# Mutating a nanobody against a probable redox protein from Bacillota

## The starting design

The starting design was a 126-residue nanobody (VHH) set against helices and adjoining loops of its target, a probable redox protein of the C_GCAxxG_C_C family from Bacillota. All structures and effects described here are predictions from a structural model, plausible but never verified by experiment.

Target sequence: MSKDALQVVALHSEGGINCSQAMLSVYGKYFGMPKELAIKVAAAFGGGMGGMGKTCGAVTGAFLVLGLTYEIGNPQSRSEIYGLVKEFTKRFIDLHGSISCTELLGYDMSTEEGMKTIKEKGLTKNICPGLDQSAAEILEELLAGKL

Starting binder sequence: EVQLQASGGGLVQAGGSLRLSCAASGRTDDIFLVAWFRQAPGKEREFVTAINWNLGFTSYTDSVKGRFTISRDNAKNTVYLEMNSLKPEDTAVYYCATIEAGKPYRIIDPESYDYWGQGTQVTVSS

Here is the predicted structure of the unmutated complex.
């Protein structure tokens, strides 16, 4: 596990921030993004986007980093970024079966019953570090030479 | 502990269909995911498909998408693999396996799976 991937896991597990915030704050620095701004920009994407159990925050955080590769004035930037998003998503799904927080944890966090089970079984504590690691590793592979 | 019993294999001509079953017993309330792997002669076990135990979401390796369907019967604690449009390349011993809830996993990695059923042979003649 790379030094940066370790930092993502550490920030998420002990830093009081969500996985999207951790991803963007660690990798955003390579594109000149201040850590404080990264934490604000990514804040909405925890809990599968605002606690809705939709797209995993490790995934949305990676998408935000991919967006930072955008070159103003380059007509190919949009298509290049969309290609990276699709490739990231395919690799993440190949490893974990889904990009949905609910599907990745096996319980619906948007309901009281699902959230209770997630807490009782420690699902975020036990599962999410591996998701963070996978997201960080895929991101580093796709952005080799830019980080 | 979870016990898995795989069945339904057999000999079929190319283009034919088979339905495999994986019956789970024991502590089935701890199952997160059930998968089918297959192992052709002289090859490593490879991931085929998986279904999430509680929510029913599915994943498929590319070579079987559109031909195979995984499903679960909640009342029988049984997972089915319906295999259509079978090809000689699908010939293998098929294994079902489970991942226990609440631990790290990668669905394509056999080492992520806690319990394995006995294999059932599928043979597709040309």
């Amino acid at each position: 596990m790379s030094k940066d991937a370790l930092q993502v896991v550490a920030l998420h597990s002990e830093g009081g921030i969500n996985c999207s915030q951790a991803m963007l704050s660690v990798y955003g620095k390579y594109f000149g993004m201040p850590k404080e701004l990264a934490i604000k920009v990514a804040a909405a994407f925890g809990g599968g986007m605002g606690g809705m159990g939709k797209t995993c925050g490790a995934v949305t955080g990676a998408f935000l980093v991919l967006g930072l590769t955008y070159e103003i004035g380059n007509p190919q930037s949009r298509s290049e970024i969309y290609g990276l998003v699709k490739e990231f998503t395919k690799r993440f799904i190949d490893l974990h079966g889904s990009i949905s927080c609910t599907e990745l944890l096996g319980y619906d966090m948007s309901t009281e019953e699902g959230m209770k089970t997630i807490k009782e079984k420690g699902l975020t504590k036990n599962i999410c570090p591996g998701l963070d690691q996978s997201a960080a590793e895929i991101l580093e592979e796709l952005l080799a030479g830019k980080l | 502990e979870v016990q898995l019993q795989a069945s339904g294999g057999g000999l079929v001509q190319a283009g034919g269909s088979l339905r495999l079953s994986c019956a789970a017993s024991g502590r089935t309330d701890d199952i997160f995911l059930v998968a089918w792997f297959r192992q052709a002669p002289g090859k490593e076990r490879e991931f085929v498909t998986a279904i999430n135990w509680n929510l029913g979401f599915t994943s498929y390796t590319d070579s079987v998408k559109g031909r195979f369907t995984i499903s679960r019967d909640n009342a029988k604690n049984t997972v089915y693999l319906e295999m259509n449009s079978l090809k000689p390349e699908d010939t293998a011993v098929y294994y079902c396996a489970t991942i226990e809830a609440g631990k790290p996993y990668r669905i394509i990695d056999p080492e992520s799976y806690d319990y394995w059923g006995q294999g059932t042979q599928v043979t597709v003649s040309s």

Residues are numbered sequentially along each chain, without an antibody numbering scheme, and every mutation was in the binder.

The binder's CDR3 supplied much of the interface. Its Gly102 hydrogen-bonded to target Asn126, while its Tyr105 and Ile107 engaged target Leu95, His96 and Leu104. Between those two, binder Arg106 rested on target Leu95, hydrogen-bonded to Ser134 and formed a salt bridge with Glu137.

Binder Phe32 in CDR1, with Asn54, Leu55 and Phe57 in CDR2, covered the target stretch from Thr102 to Tyr107. Salt bridges also joined binder Asp30 to target Lys121, and binder Asp62 to target Lys90.

## Candidate 1: p.Tyr105Lys and p.Ile107Trp

Binder Tyr105 hydrogen-bonded through its backbone to target His96 and through its hydroxyl to the target Leu104 backbone, and lay against target Ile127. Binder Ile107 paired backbones with target Leu95 and leaned on His96. Replacing both was predicted to diminish binding greatly. No reliable pose emerged, perhaps because a flexible charge and a bulky indole fitted this patch poorly.

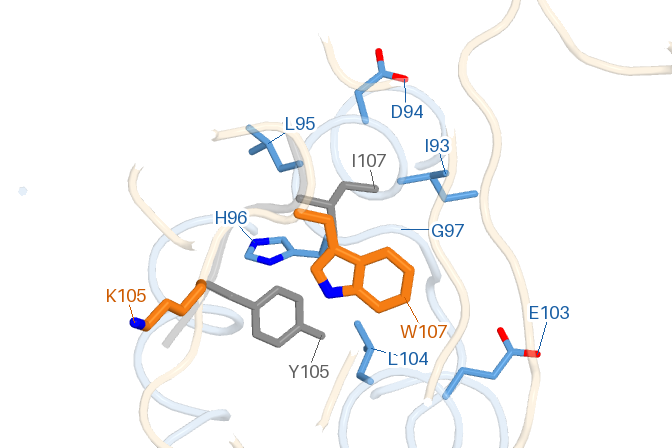
Mutations p.Tyr105Lys and p.Ile107Trp, with old side chains in gray, new ones in orange, and target residues including Leu95, His96 and Leu104 in blue. Dashes in these pictures mark polar contacts in a single prediction; the text goes by what most predictions agree on, which may be fewer bonds.

## Candidate 2: p.Phe32Leu

Binder Phe32 lay across target Leu104, Leu105 and Gly106. With leucine there, predicted binding was far weaker, and the model could not place the binder with confidence. Hydrophobicity alone was apparently no substitute for the flat ring.

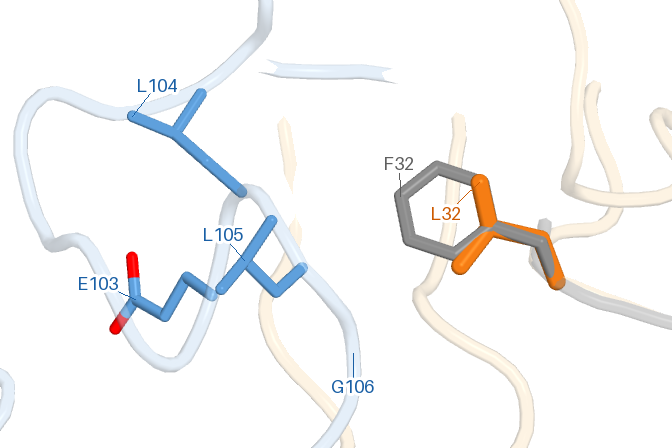
Mutation p.Phe32Leu, laid onto the earlier design's pose, beside target Glu103 to Gly106.

## Candidate 3: p.Ser59Tyr

Ser59 in CDR2 only grazed target Gly97. Tyrosine was predicted to diminish binding, even though it rested on target Ile93 and Gly97 and hydrogen-bonded to Asp94. These added contacts did not explain the loss.

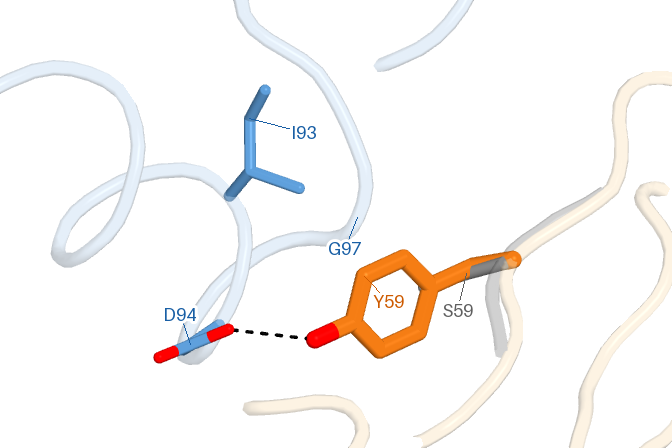
Mutation p.Ser59Tyr with target Ile93, Asp94 and Gly97.

## Candidate 4: p.Ser59Asn and p.Tyr105Phe

This pair enlarged the serine near target Gly97 and removed the tyrosine hydroxyl that bonded to the target Leu104 backbone. Predicted binding was weaker, and the pose was uncertain. The missing hydrogen bond was a plausible cause, but either mutation could have contributed.

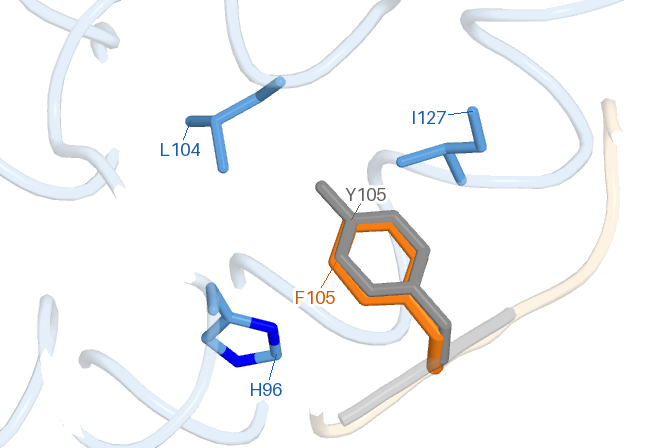
Mutation p.Tyr105Phe with target His96, Leu104 and Ile127.

## Candidate 5: p.Tyr105Ile and p.Ile107Thr

Smaller side chains replaced the two CDR3 residues that met target Leu95, His96, Leu104 and Ile127. Predicted binding was much weaker, with no dependable pose. Isoleucine lacks tyrosine's reach and hydroxyl, and threonine offers less nonpolar surface than isoleucine, so both may have loosened the fit.

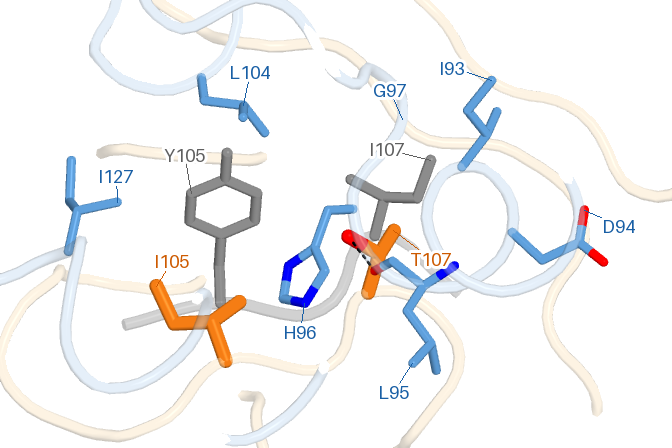
Mutations p.Tyr105Ile and p.Ile107Thr near target Leu95, His96, Leu104 and Ile127.

## Candidate 6: p.Ser59Gln and p.Ile107Leu

Binder Ser59 sat near target Gly97, and binder Ile107 lay along target Leu95 and His96. Together the mutations were predicted to diminish binding sharply, and the binder's placement became unclear. Isoleucine's branching near the backbone favors an extended chain, which may have supported the pairing with target Leu95, although this candidate did not isolate that effect.

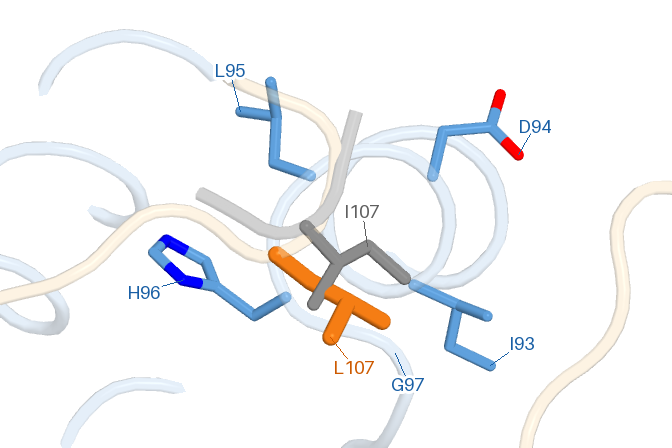
Mutation p.Ile107Leu beside target Ile93 to Gly97.

## Candidate 7: p.Phe57Ser

Phe57 in CDR2 rested against target Glu103. Shrinking it to serine was predicted to boost binding, and this candidate replaced the starting design as the current lead.

Serine kept the contact with target Glu103. Binder Leu55 now touched that glutamate too, and binder Asn52 hydrogen-bonded to its backbone, while binder Asn54 lost its bond to target Tyr107. A small polar residue probably suited the charged neighbor and let CDR2 settle around it.

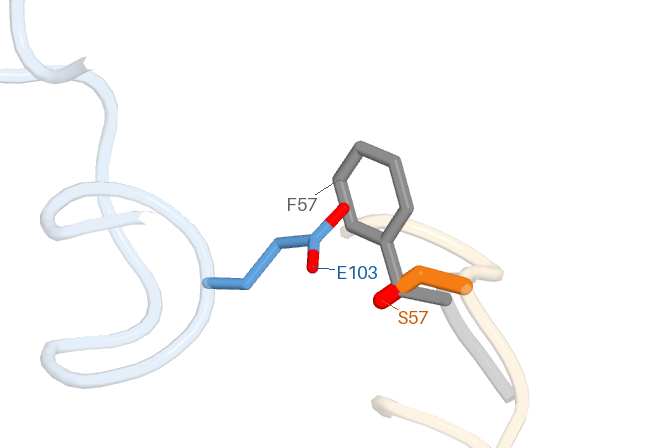
Mutation p.Phe57Ser with target Glu103.

## Candidate 8: p.Tyr105Asn

In the current lead, binder Tyr105 lay against target His96 and retained its hydrogen bonds to His96 and Leu104. Asparagine made predicted binding far weaker. Of those contacts, only the backbone bond to His96 survived, suggesting that the ring and its hydroxyl mattered. Gains elsewhere, between binder Asn54 and target Tyr107 and between binder Ile107 and target Gly97, did not compensate.

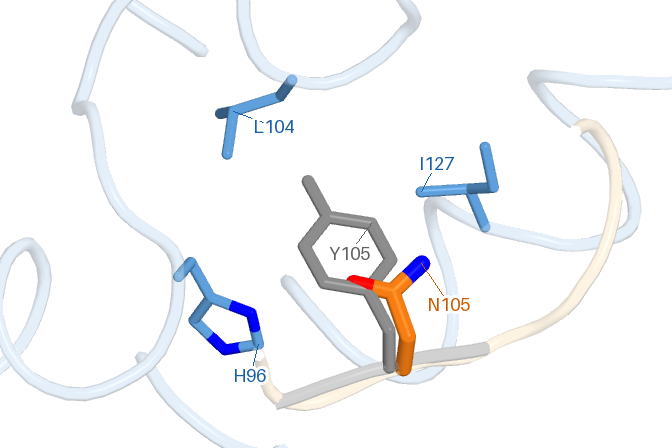
Mutation p.Tyr105Asn with target His96, Leu104 and Ile127.

## Candidate 9: p.Pro110Leu and p.Glu111Ser

Neither Pro110 nor Glu111 in CDR3 touched the target consistently. Predicted binding was stronger after the double mutation, so both changes joined the current lead. The new residues made no lasting target contact either. Any benefit was presumably indirect, perhaps through loop shape or charge.

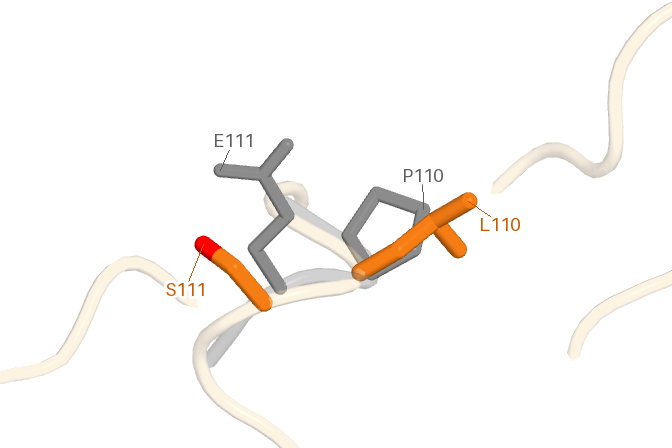
Mutations p.Pro110Leu and p.Glu111Ser, with no target residue close enough to be drawn.

## Candidate 10: p.Pro104Thr

Binder Pro104 in CDR3 brushed target Asn126. Threonine was predicted to diminish binding substantially. It gained a hydrogen bond between its backbone and that of Asn126, but binder Asp30 lost its salt bridge to target Lys121, and binder Tyr105 no longer rested on target His96. Proline's rigidity may have held the neighboring tyrosine in position.

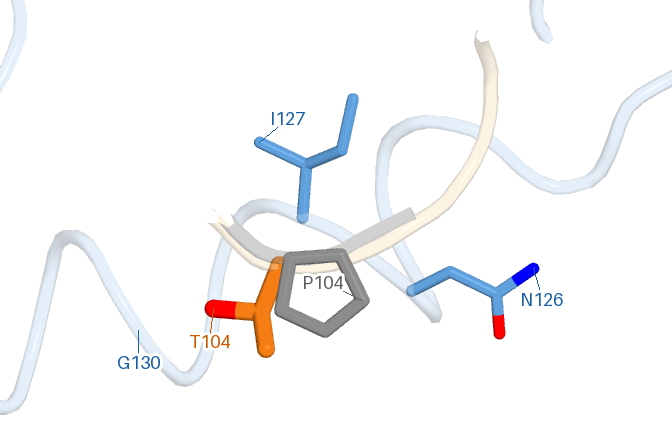
Mutation p.Pro104Thr with target Asn126, Ile127 and Gly130.

## Candidate 11: p.Ala101Val

Ala101 in CDR3 had no persistent contact with the target. Valine was predicted to boost binding and was carried into the current lead. It reached target Lys121, probably using the nonpolar stem of the lysine side chain. Binder Asp30 again lost its salt bridge to that lysine, suggesting that the bridge was dispensable.

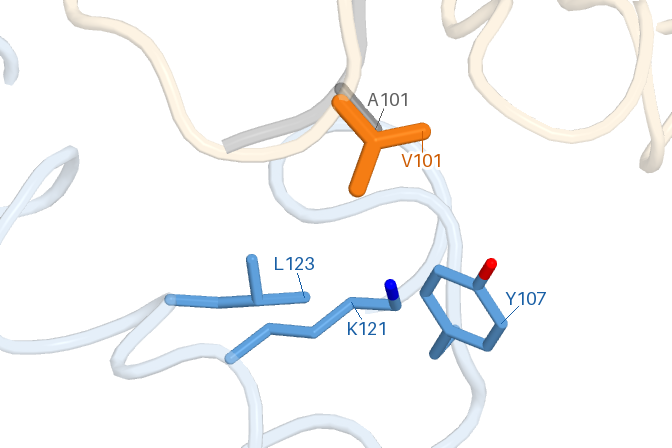
Mutation p.Ala101Val with target Tyr107, Lys121 and Leu123.

## Candidate 12: p.Phe32Tyr

This mutation added a hydroxyl to the ring covering target Leu104, Leu105 and Gly106. Predicted binding was much weaker. Tyrosine hydrogen-bonded to the backbone of target Glu103 and Leu104 and still lay on Leu104 and Gly106, but lost Leu105. Accommodating the hydroxyl may have shifted the ring, and the new bonds may not have repaid the cost of shedding water.

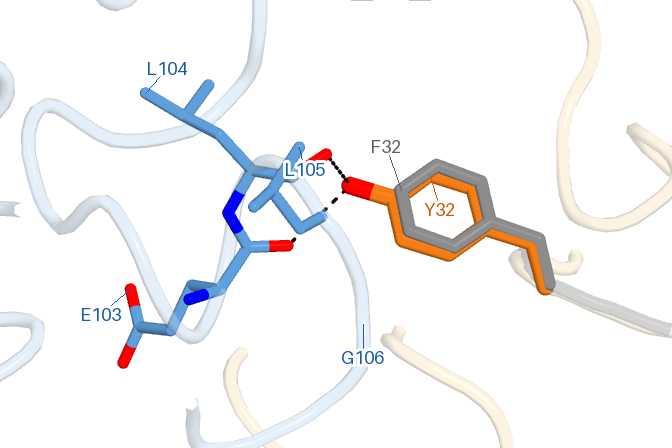
Mutation p.Phe32Tyr beside target Glu103 to Gly106.

## Candidate 13: p.Phe32Tyr and p.Ile107Arg

The same change over target Leu104 to Gly106 was combined with arginine in place of the isoleucine beside target Leu95 and His96. The pair was predicted to diminish binding greatly and yielded no trustworthy pose. Because tyrosine alone had been so costly, arginine's share could not be judged.

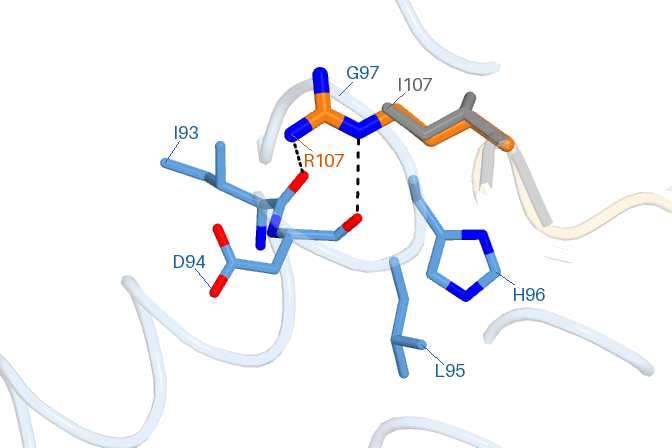
Mutation p.Ile107Arg beside target Ile93 to Gly97.

## Candidate 14: p.Phe32His

A smaller, polar ring replaced the phenyl group on target Leu104, Leu105 and Gly106. Predicted binding came out far weaker. Histidine bonded to the target Glu103 backbone and stayed on Gly106, but left both leucines. Binder Ser57 gained a hydrogen bond to target Glu103 and binder Ile107 reached target Gly97, while binder Val101 lost target Lys121. As with tyrosine, polar bonding seemed a poor trade for nonpolar contact.

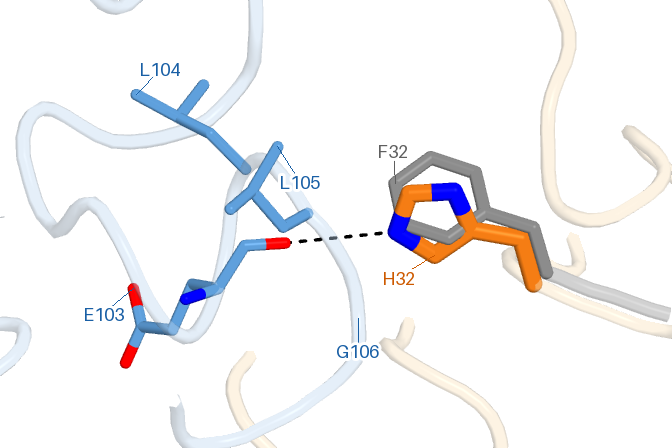
Mutation p.Phe32His beside target Glu103 to Gly106.

## Candidate 15: p.Ser59Gln

The serine skimming target Gly97 became glutamine, this time alone. The change was predicted to diminish binding. Glutamine made only glancing contact with target Ile93, Asp94 and Gly97, leaving the cause unclear. The loss was milder than in candidate 6, hinting that p.Ile107Leu had added harm there, though on a different background.

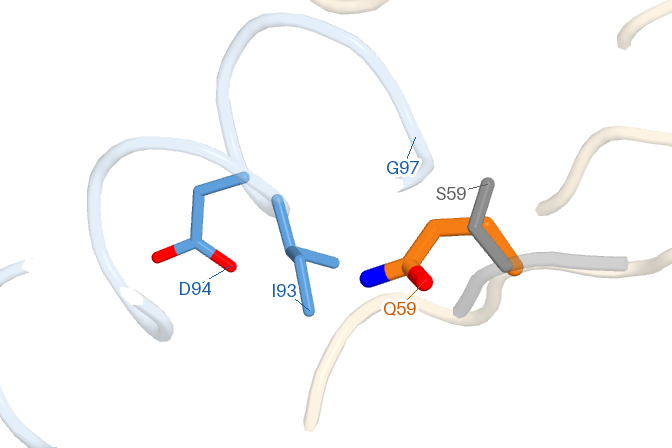
Mutation p.Ser59Gln with target Ile93, Asp94 and Gly97.

## Candidate 16: p.Ser111Glu

Binder Ser111, which had no stable target contact, reverted to glutamate. Predicted binding was essentially unchanged, and the current lead kept serine. Glutamate likewise found no steady partner on the target. This pointed to p.Pro110Leu as the likelier source of candidate 9's gain.

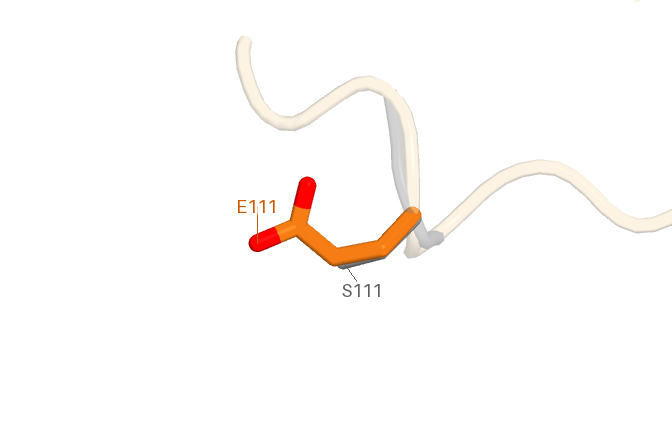
Mutation p.Ser111Glu, with no target residue near enough to be drawn.

## Candidate 17: p.Phe32Trp and p.Ser59Tyr

Larger side chains replaced the phenylalanine on target Leu104 to Gly106 and the serine near target Gly97. Predicted binding was far weaker. Tryptophan merely skimmed target Glu103 to Gly106, while binder Tyr59 repeated its contacts from candidate 3. Binder Asn52 lost its bond to target Glu103, and binder Tyr105 regained target Ile127. The indole may have been too large to seat well, although p.Ser59Tyr probably contributed too.

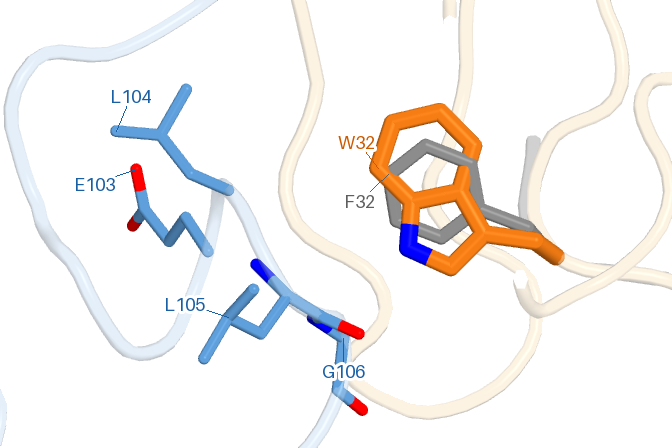
Mutation p.Phe32Trp beside target Glu103 to Gly106.

## The final design

Candidate 11 was the best overall, carrying p.Phe57Ser, p.Ala101Val, p.Pro110Leu and p.Glu111Ser. Its predicted binding was far stronger than the starting design's, and its interface was modelled with confidence.

Final binder sequence: EVQLQASGGGLVQAGGSLRLSCAASGRTDDIFLVAWFRQAPGKEREFVTAINWNLGSTSYTDSVKGRFTISRDNAKNTVYLEMNSLKPEDTAVYYCATIEVGKPYRIIDLSSYDYWGQGTQVTVSS

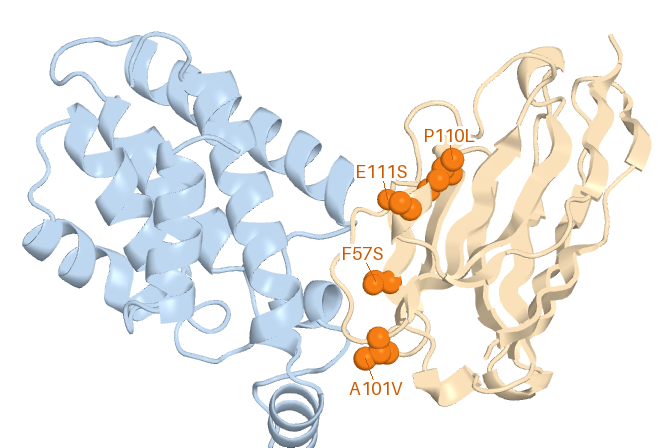
The final complex, with the target in pale blue, the binder in pale orange and side chains that differ from the start as orange spheres.

## What this target wants from a binder

The predictions favored two aromatic anchors on the binder: Phe32 across target Leu104 to Gly106, and Tyr105 spanning target His96 and the Leu104 backbone. They also favored keeping binder Pro104 and, less certainly, Ile107, which was never mutated alone. Binder Arg106 and Asp62 supplied salt bridges to target Glu137 and Lys90, and binder Ile108 rested on target Leu95. Those three binder positions went untested, and Asp62 also lay near the like charge of target Asp94.

Around this core, the predictions favored a small polar residue at binder position 57 beside target Glu103, a modest hydrophobe at 101 against target Lys121, and probably leucine over proline at 110. Serine and glutamate served about equally at 111.

The changes to avoid were reshaping the ring at binder position 32 or making it polar, shortening Tyr105, and enlarging Ser59. Several candidates gained hydrogen bonds yet had weaker predicted binding, so the predictions favored preserving the fit of the anchors over adding new bonds.